The target was the bacterial RNA-binding protein KhpA: MSELKDLINYVSKALVDMPDHVEVNEIVGEQTTVIELKVDKSDLGKVIGKQGRTARALRTILNAASTKLKKRSVLEIIE

The starting antibody Fv, its heavy chain (HC) and light chain (LC) each numbered sequentially, was: VH: EVQLVQSGAEVKKPGSSVKVSCKASGGSFRLQGISWVRQAPGQGLEWMGGIILFEDKTNYAQKFQGRVTITADESTSTAYMELSSLRSEDTAVYYCARLNVLSPFYLESWGQGTLVTVSS VL: NFMLTQPHSVSESPGKTVTISCTRSSGDIEVHGVYWYQQRPGSAPTTVIYRNNKRPSGVPDRFSGSIDSSSNSASLTISGLKTEDEADYYCQSYDIPSKIRVFGGGTKLTVL

The two are predicted to dock like this:
């Protein structure tokens, strides 16, 4: 099971009004993983945050966790 | 919602520089990134570089490293691309294209293009 | 550091289906992602597919994207072809480690 997927799922559910609509998928390559995050449209603002600060924080945390796992990961937020 | 309007066509001599502007209207400029893509006459699209405002990052294609400078002015919601040491093969239409905070990987919307002609 | 290869041209009749391929020379195309752009003559490009198979709002569902991992290629499929679909189509892929973008050479679609 992917620690990165679980991390984004947990944090995203804590940020949004409709946690049951949070979907996290991953595309796993040999050294790189893409995390796809989908939230309810009404929650996009909560994941982005004022001036994009929340999305930037999510990506910062994901990058740090990925470095610990000796992987590269990126976050894409899907509408 | 977001519109990108570029500066007008320019004619330049070899060895000079050109600075193309791209003004974004609609949406929050801070939540955007701007990439620059060029297209020589009858040729395909070529990515030059970009600025990602929501991550405070700028990057360049290796081919253009050292000749291209990409900047932005948040107070005017305008991005700029400056290409120096111009050659005739730099004659092209230069496009700006928007990235958003959701997906920094694809070019969501495009400006109208700016023709830069380099001739002696 | 990698190339995207597209056929130079394709043609098909109105109402039919066409598929345009895009092959990445190195690195997993599905992981790095493929993006498809339409460019009509004299116009700026517009996005028709992002992140392999996703459609932006306003793009008709007759445009679809897919990945073939065994050949490290992507396909843009346009069903129910209309004459306004006649355009140049570019694939683009991202290289996650180097943060660069590369376009394919483009495919001219003729609707006859």

All structures and binding outcomes described here were computed predictions, not measurements.

## Mutant 1: HC V101E

In the computational screen, HC V101E was predicted to leave binding about unchanged, so the starting design remained the reference. In CDR-H3, valine had packed against target I48 and hydrogen-bonded through its backbone to target R59. Glutamate did the same, probably because its methylene groups offered some nonpolar surface. Nearby contacts shifted, with HC L31 leaving target I48 and Q51 and HC F54 settling against target R56.

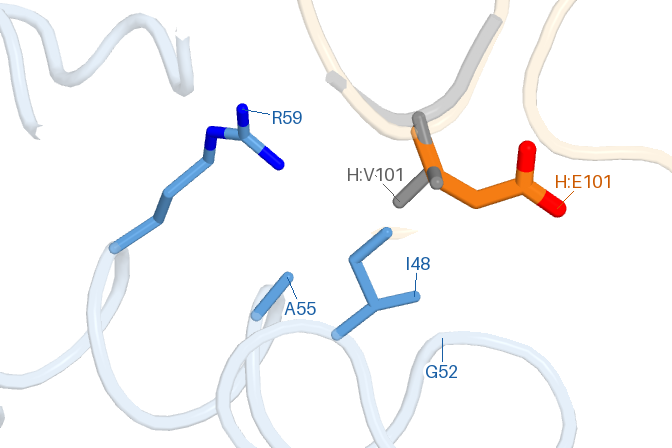
HC V101E, with the old side chain in gray, the new one in orange, and target I48, G52, A55 and R59 in blue. The close-ups each come from a single predicted structure, whose polar contacts are dashed; some don't hold up in repeat predictions, and the text doesn't count them.

## Mutant 2: LC V31M

The binder was changed by LC V31M, and a large predicted impairment followed. The CDR-L1 valine had rested on I27 and T32 in the target's strands. With methionine, the complex could not be modelled reliably, suggesting that a long, flexible side chain suited this spot less than a compact one.

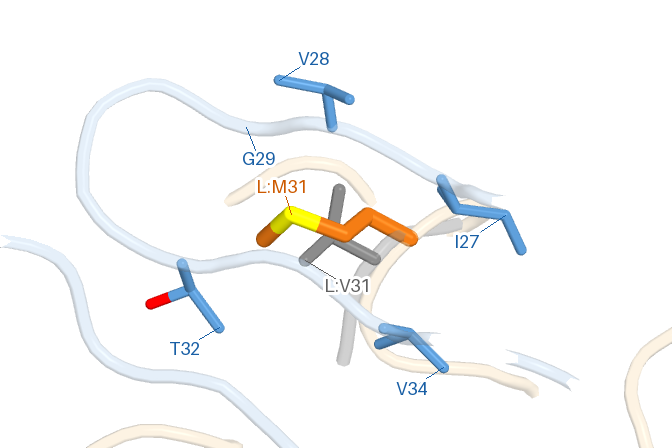
LC V31M beside target I27, T32 and V34.

## Mutant 3: LC R51M

With LC R51M, the binder's affinity was expected to fall. The CDR-L2 arginine had lain against target V34 and E76 and formed salt bridges with target E36 and E76. Methionine is long but uncharged, so it may have matched this acidic patch poorly, although no dependable structure emerged to show this.

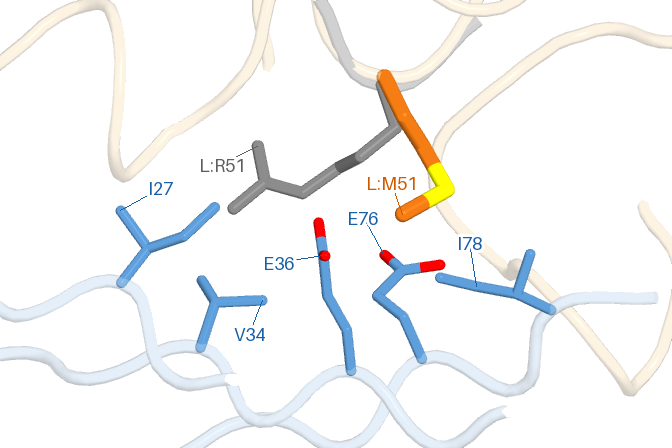
LC R51M near target V34, E36 and E76.

## Mutant 4: HC F54I

Engineering in HC F54I made the binder a looser predicted partner. The CDR-H2 phenylalanine had only grazed R56 and R59 on a target helix, and the mutant's placement was uncertain. Such faint contacts did not explain the loss.

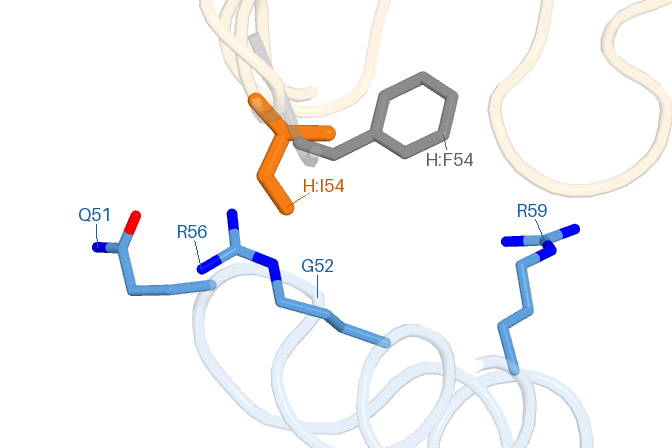
HC F54I with target Q51, G52, R56 and R59.

## Mutant 5: LC V31F

Next to the reference, the LC V31F mutant was predicted to bind worse. Valine's fit against target I27 and T32 gave way to an ill-defined complex. Phenylalanine and methionine are both hydrophobic and larger than valine, so limited room was a plausible reason for both results.

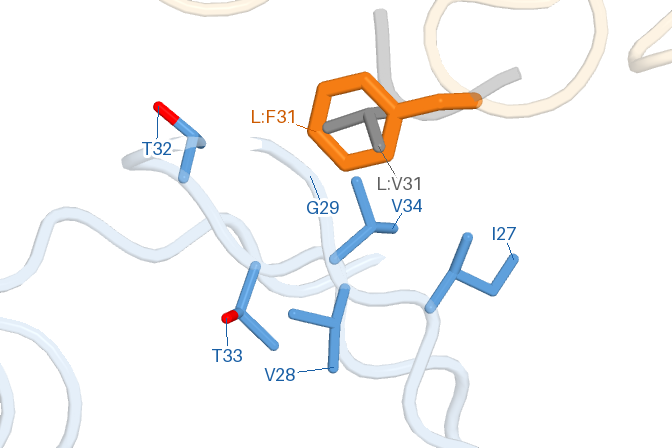
LC V31F beside target I27, T32, T33 and V34.

## Mutant 6: HC E55F

In the screen, HC E55F was predicted to weaken binding greatly. This CDR-H2 glutamate had made only marginal contact with target R56 and R59, and the mutant yielded no trustworthy arrangement. Charges attract without touching, so trading an acid for a bulky ring may have removed a favorable pull toward these arginines.

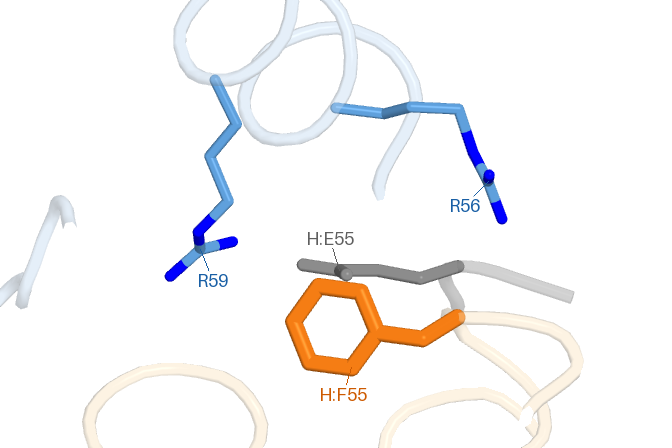
HC E55F near target R56 and R59.

## Mutant 7: HC F54Y and LC P97L

The binder received HC F54Y and LC P97L together, and modelled binding was impaired. HC F54 had brushed target R56 and R59, while LC P97, in CDR-L3, had leaned on target R72. The new contacts could not be established, and this mutant alone could not show which replacement was responsible.

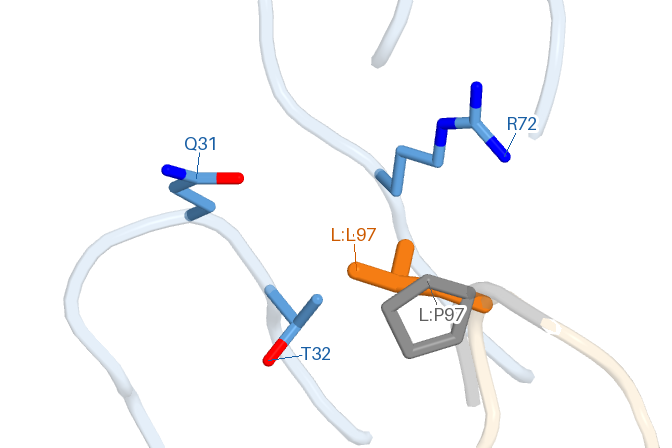
LC P97L with target Q31, T32 and R72.

## Mutant 8: LC I96V

With LC I96V, affinity was expected to hold roughly steady. Like isoleucine, valine at this CDR-L3 position sat against target T32 and V74, although LC E30 lost touch with target I27. Isoleucine's extra carbon seemed dispensable, but the replacement offered no gain and was not kept.

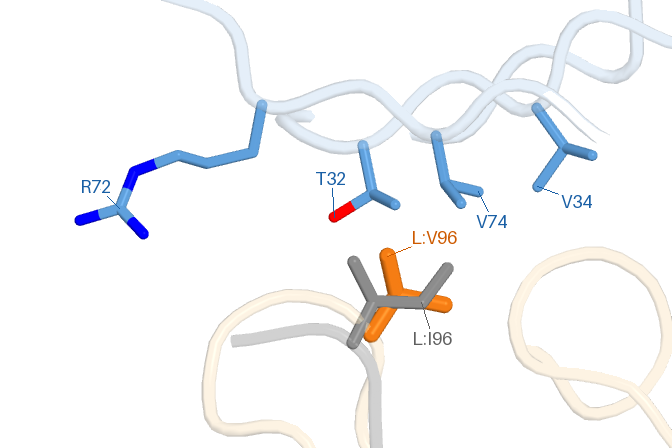
LC I96V among target T32, V34, R72 and V74.

## Mutant 9: LC D28E

Introducing LC D28E gave the target a tighter predicted partner. The CDR-L1 aspartate had made no lasting contact, whereas glutamate packed against G29 in a target loop and hydrogen-bonded to the backbone of target E30. Because the charge was the same, the benefit probably came from the reach of an extra methylene group. This mutant became the reference.

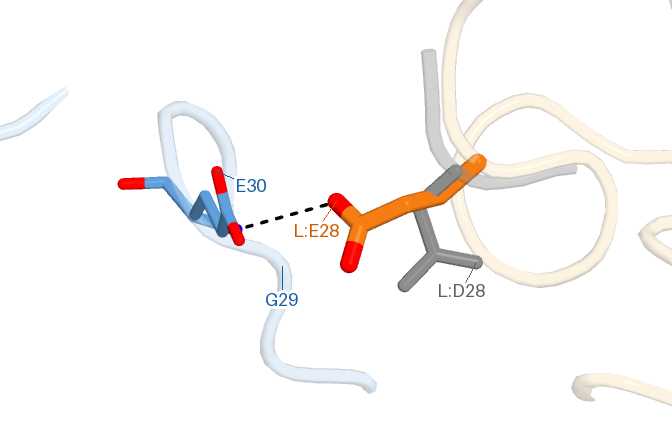
LC D28E beside target G29 and E30.

## Mutant 10: HC F54Q

Compared with the new reference, HC F54Q was predicted to bind about equally well, and it was not carried forward. Phenylalanine had skimmed target R56 and R59, and glutamine stayed similarly peripheral, near target G52 and R56. HC D56 lost its salt bridge to target R56, and HC L31 its contact with target I48, at no evident cost. An aromatic ring thus appeared unnecessary here.

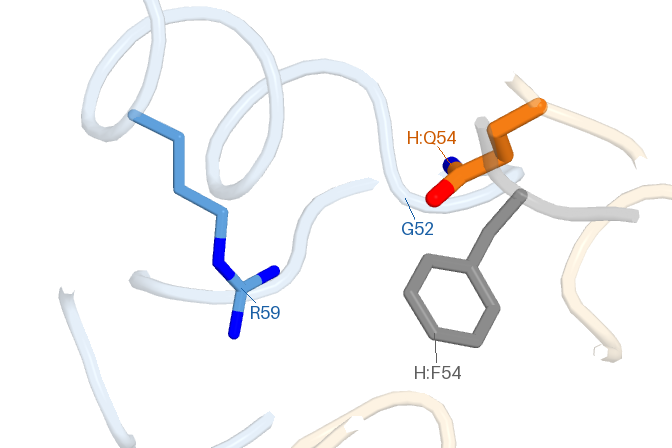
HC F54Q near target G52 and R59.

## Mutant 11: HC F105M

In the screen, HC F105M was predicted to strengthen binding, and it joined LC D28E in the reference. Methionine kept this CDR-H3 position against target V74 and E76, while HC P104 newly met target R59 and LC P97 met target T32. Its flexibility may have let the loops settle more closely than the rigid ring had allowed. The gain came even though HC S103 stopped packing against target E76 and LC R51 lost its salt bridges to target E36 and E76.

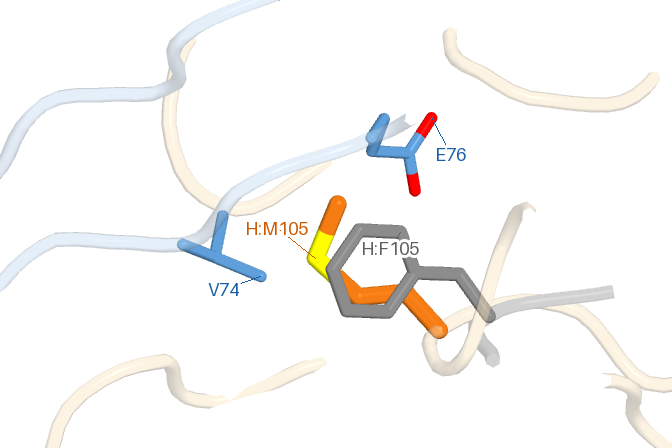
HC F105M with target V74 and E76.

## Mutant 12: LC R51W

The binder was changed by LC R51W, and predicted binding deteriorated sharply. Arginine by now only rested on target V34. Tryptophan kept that contact, reached target I27 and hydrogen-bonded to target E36. However, LC K54 lost its salt bridge to target E36, and LC E28 came near the like-charged target E30. As with methionine, removing positive charge beside an acidic patch may have hurt, despite the added contacts.

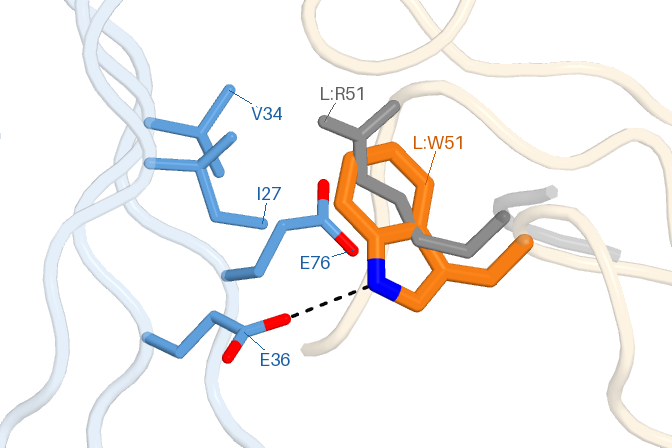
LC R51W among target I27, V34, E36 and E76.

## Mutant 13: HC K57T and HC P104I

With HC K57T and HC P104I together, affinity was expected to rise, and both entered the reference. Neither lysine nor threonine at HC 57, in CDR-H2, steadily touched the target. In CDR-H3, proline had lain against target R59, whereas isoleucine met target V74 and made a backbone hydrogen bond to target E76. Elsewhere, HC D56 gained packing with target R56, and LC K54 lost its salt bridge to target E36.

Replacing proline frees a backbone NH, which made HC P104I a plausible contributor, but neither replacement was tested alone.

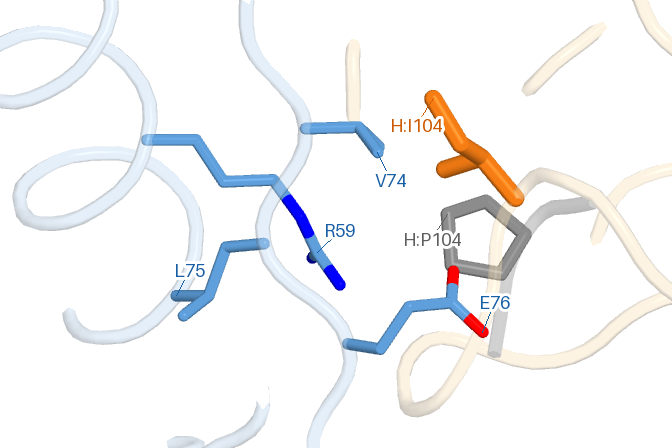
HC P104I with target R59, V74, L75 and E76.

## Mutant 14: LC P97L

Engineering in LC P97L alone left the binder an essentially unchanged partner in the prediction, and it was not kept. Leucine preserved proline's contacts with target T32 and R72, while LC H32 slipped from target T32 and LC I96 from target S73. This tolerance hinted that HC F54Y had caused the loss in mutant 7, although the reference had since changed.

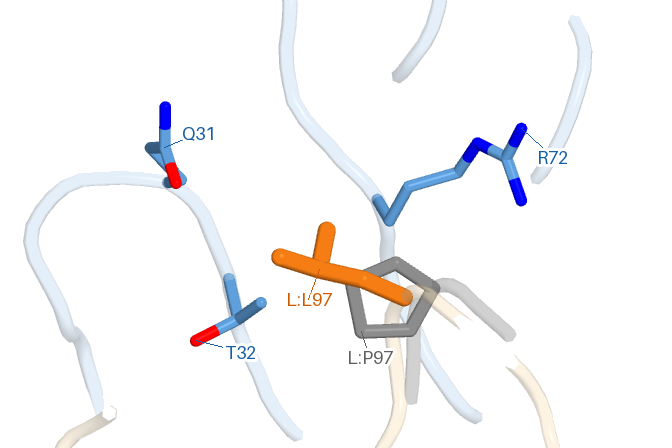
LC P97L beside target Q31, T32 and R72.

## Mutant 15: HC V101D

Next to the reference, HC V101D was predicted to bind far worse and was dropped. Aspartate retained valine's contact with target I48 and its backbone bond to target R59. However, HC L31 left target I48 and Q51, HC E55 lost its backbone bond to target R56, and HC R30 approached the like-charged target R53.

Glutamate had been tolerated in the starting design while also displacing HC L31, so neither that shift nor charge alone explained the result. The shorter aspartate may have held its charge too near the nonpolar target I48.

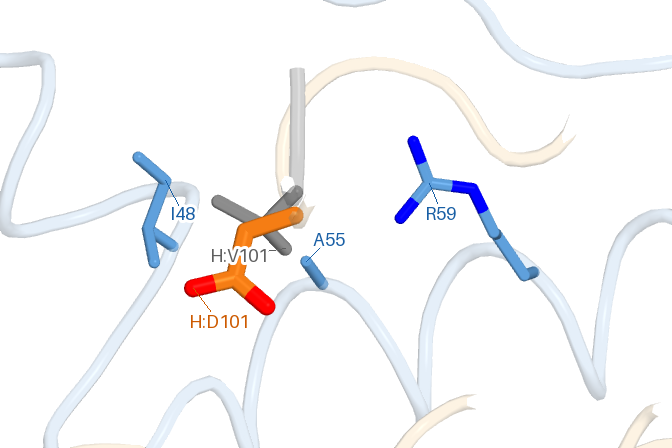
HC V101D near target I48, A55 and R59.

## The final design

The best design was mutant 13, carrying LC D28E, HC F105M, HC K57T and HC P104I. It was predicted to bind far better than the starting design, with a confidently modelled interface.

Its sequence was: VH: EVQLVQSGAEVKKPGSSVKVSCKASGGSFRLQGISWVRQAPGQGLEWMGGIILFEDTTNYAQKFQGRVTITADESTSTAYMELSSLRSEDTAVYYCARLNVLSIMYLESWGQGTLVTVSS VL: NFMLTQPHSVSESPGKTVTISCTRSSGEIEVHGVYWYQQRPGSAPTTVIYRNNKRPSGVPDRFSGSIDSSSNSASLTISGLKTEDEADYYCQSYDIPSKIRVFGGGTKLTVL

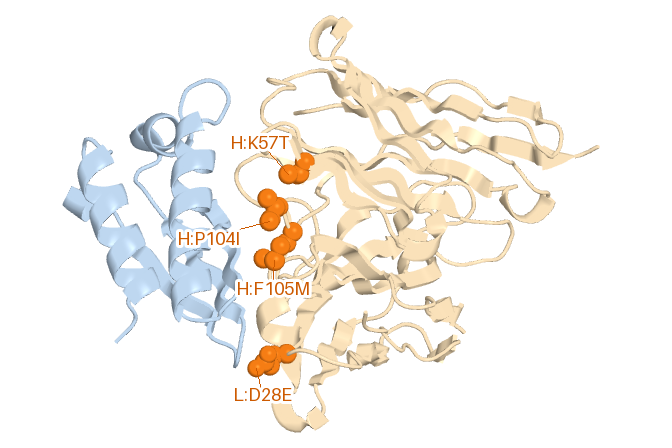
The whole final complex, with the target in pale blue, the binder in pale orange and the side chains that differ from the start as orange spheres.

The predictions favored an interface centered on CDR-H3, combining nonpolar packing with hydrogen bonds. HC V101 and L102 covered target I48 and bonded through their backbones to target R59, and HC L102 also paired with the backbone of target I77. HC S103 bonded to target E76, while HC I104 and the flexible HC M105 covered target V74.

Around this core, they favored a compact valine at LC 31 against target I27 and T32, aliphatic residues at LC 96 and 97, and a glutamate at LC 28 long enough to reach the target loop. Complementary charge also seemed useful, with HC E55 and D56 near target R56, and LC R51 near target E36 and E76, although individual salt bridges were expendable.

The predictions argued against larger side chains at LC 31, methionine or tryptophan at LC 51, phenylalanine at HC 55, aspartate at HC 101, and isoleucine or possibly tyrosine at HC 54.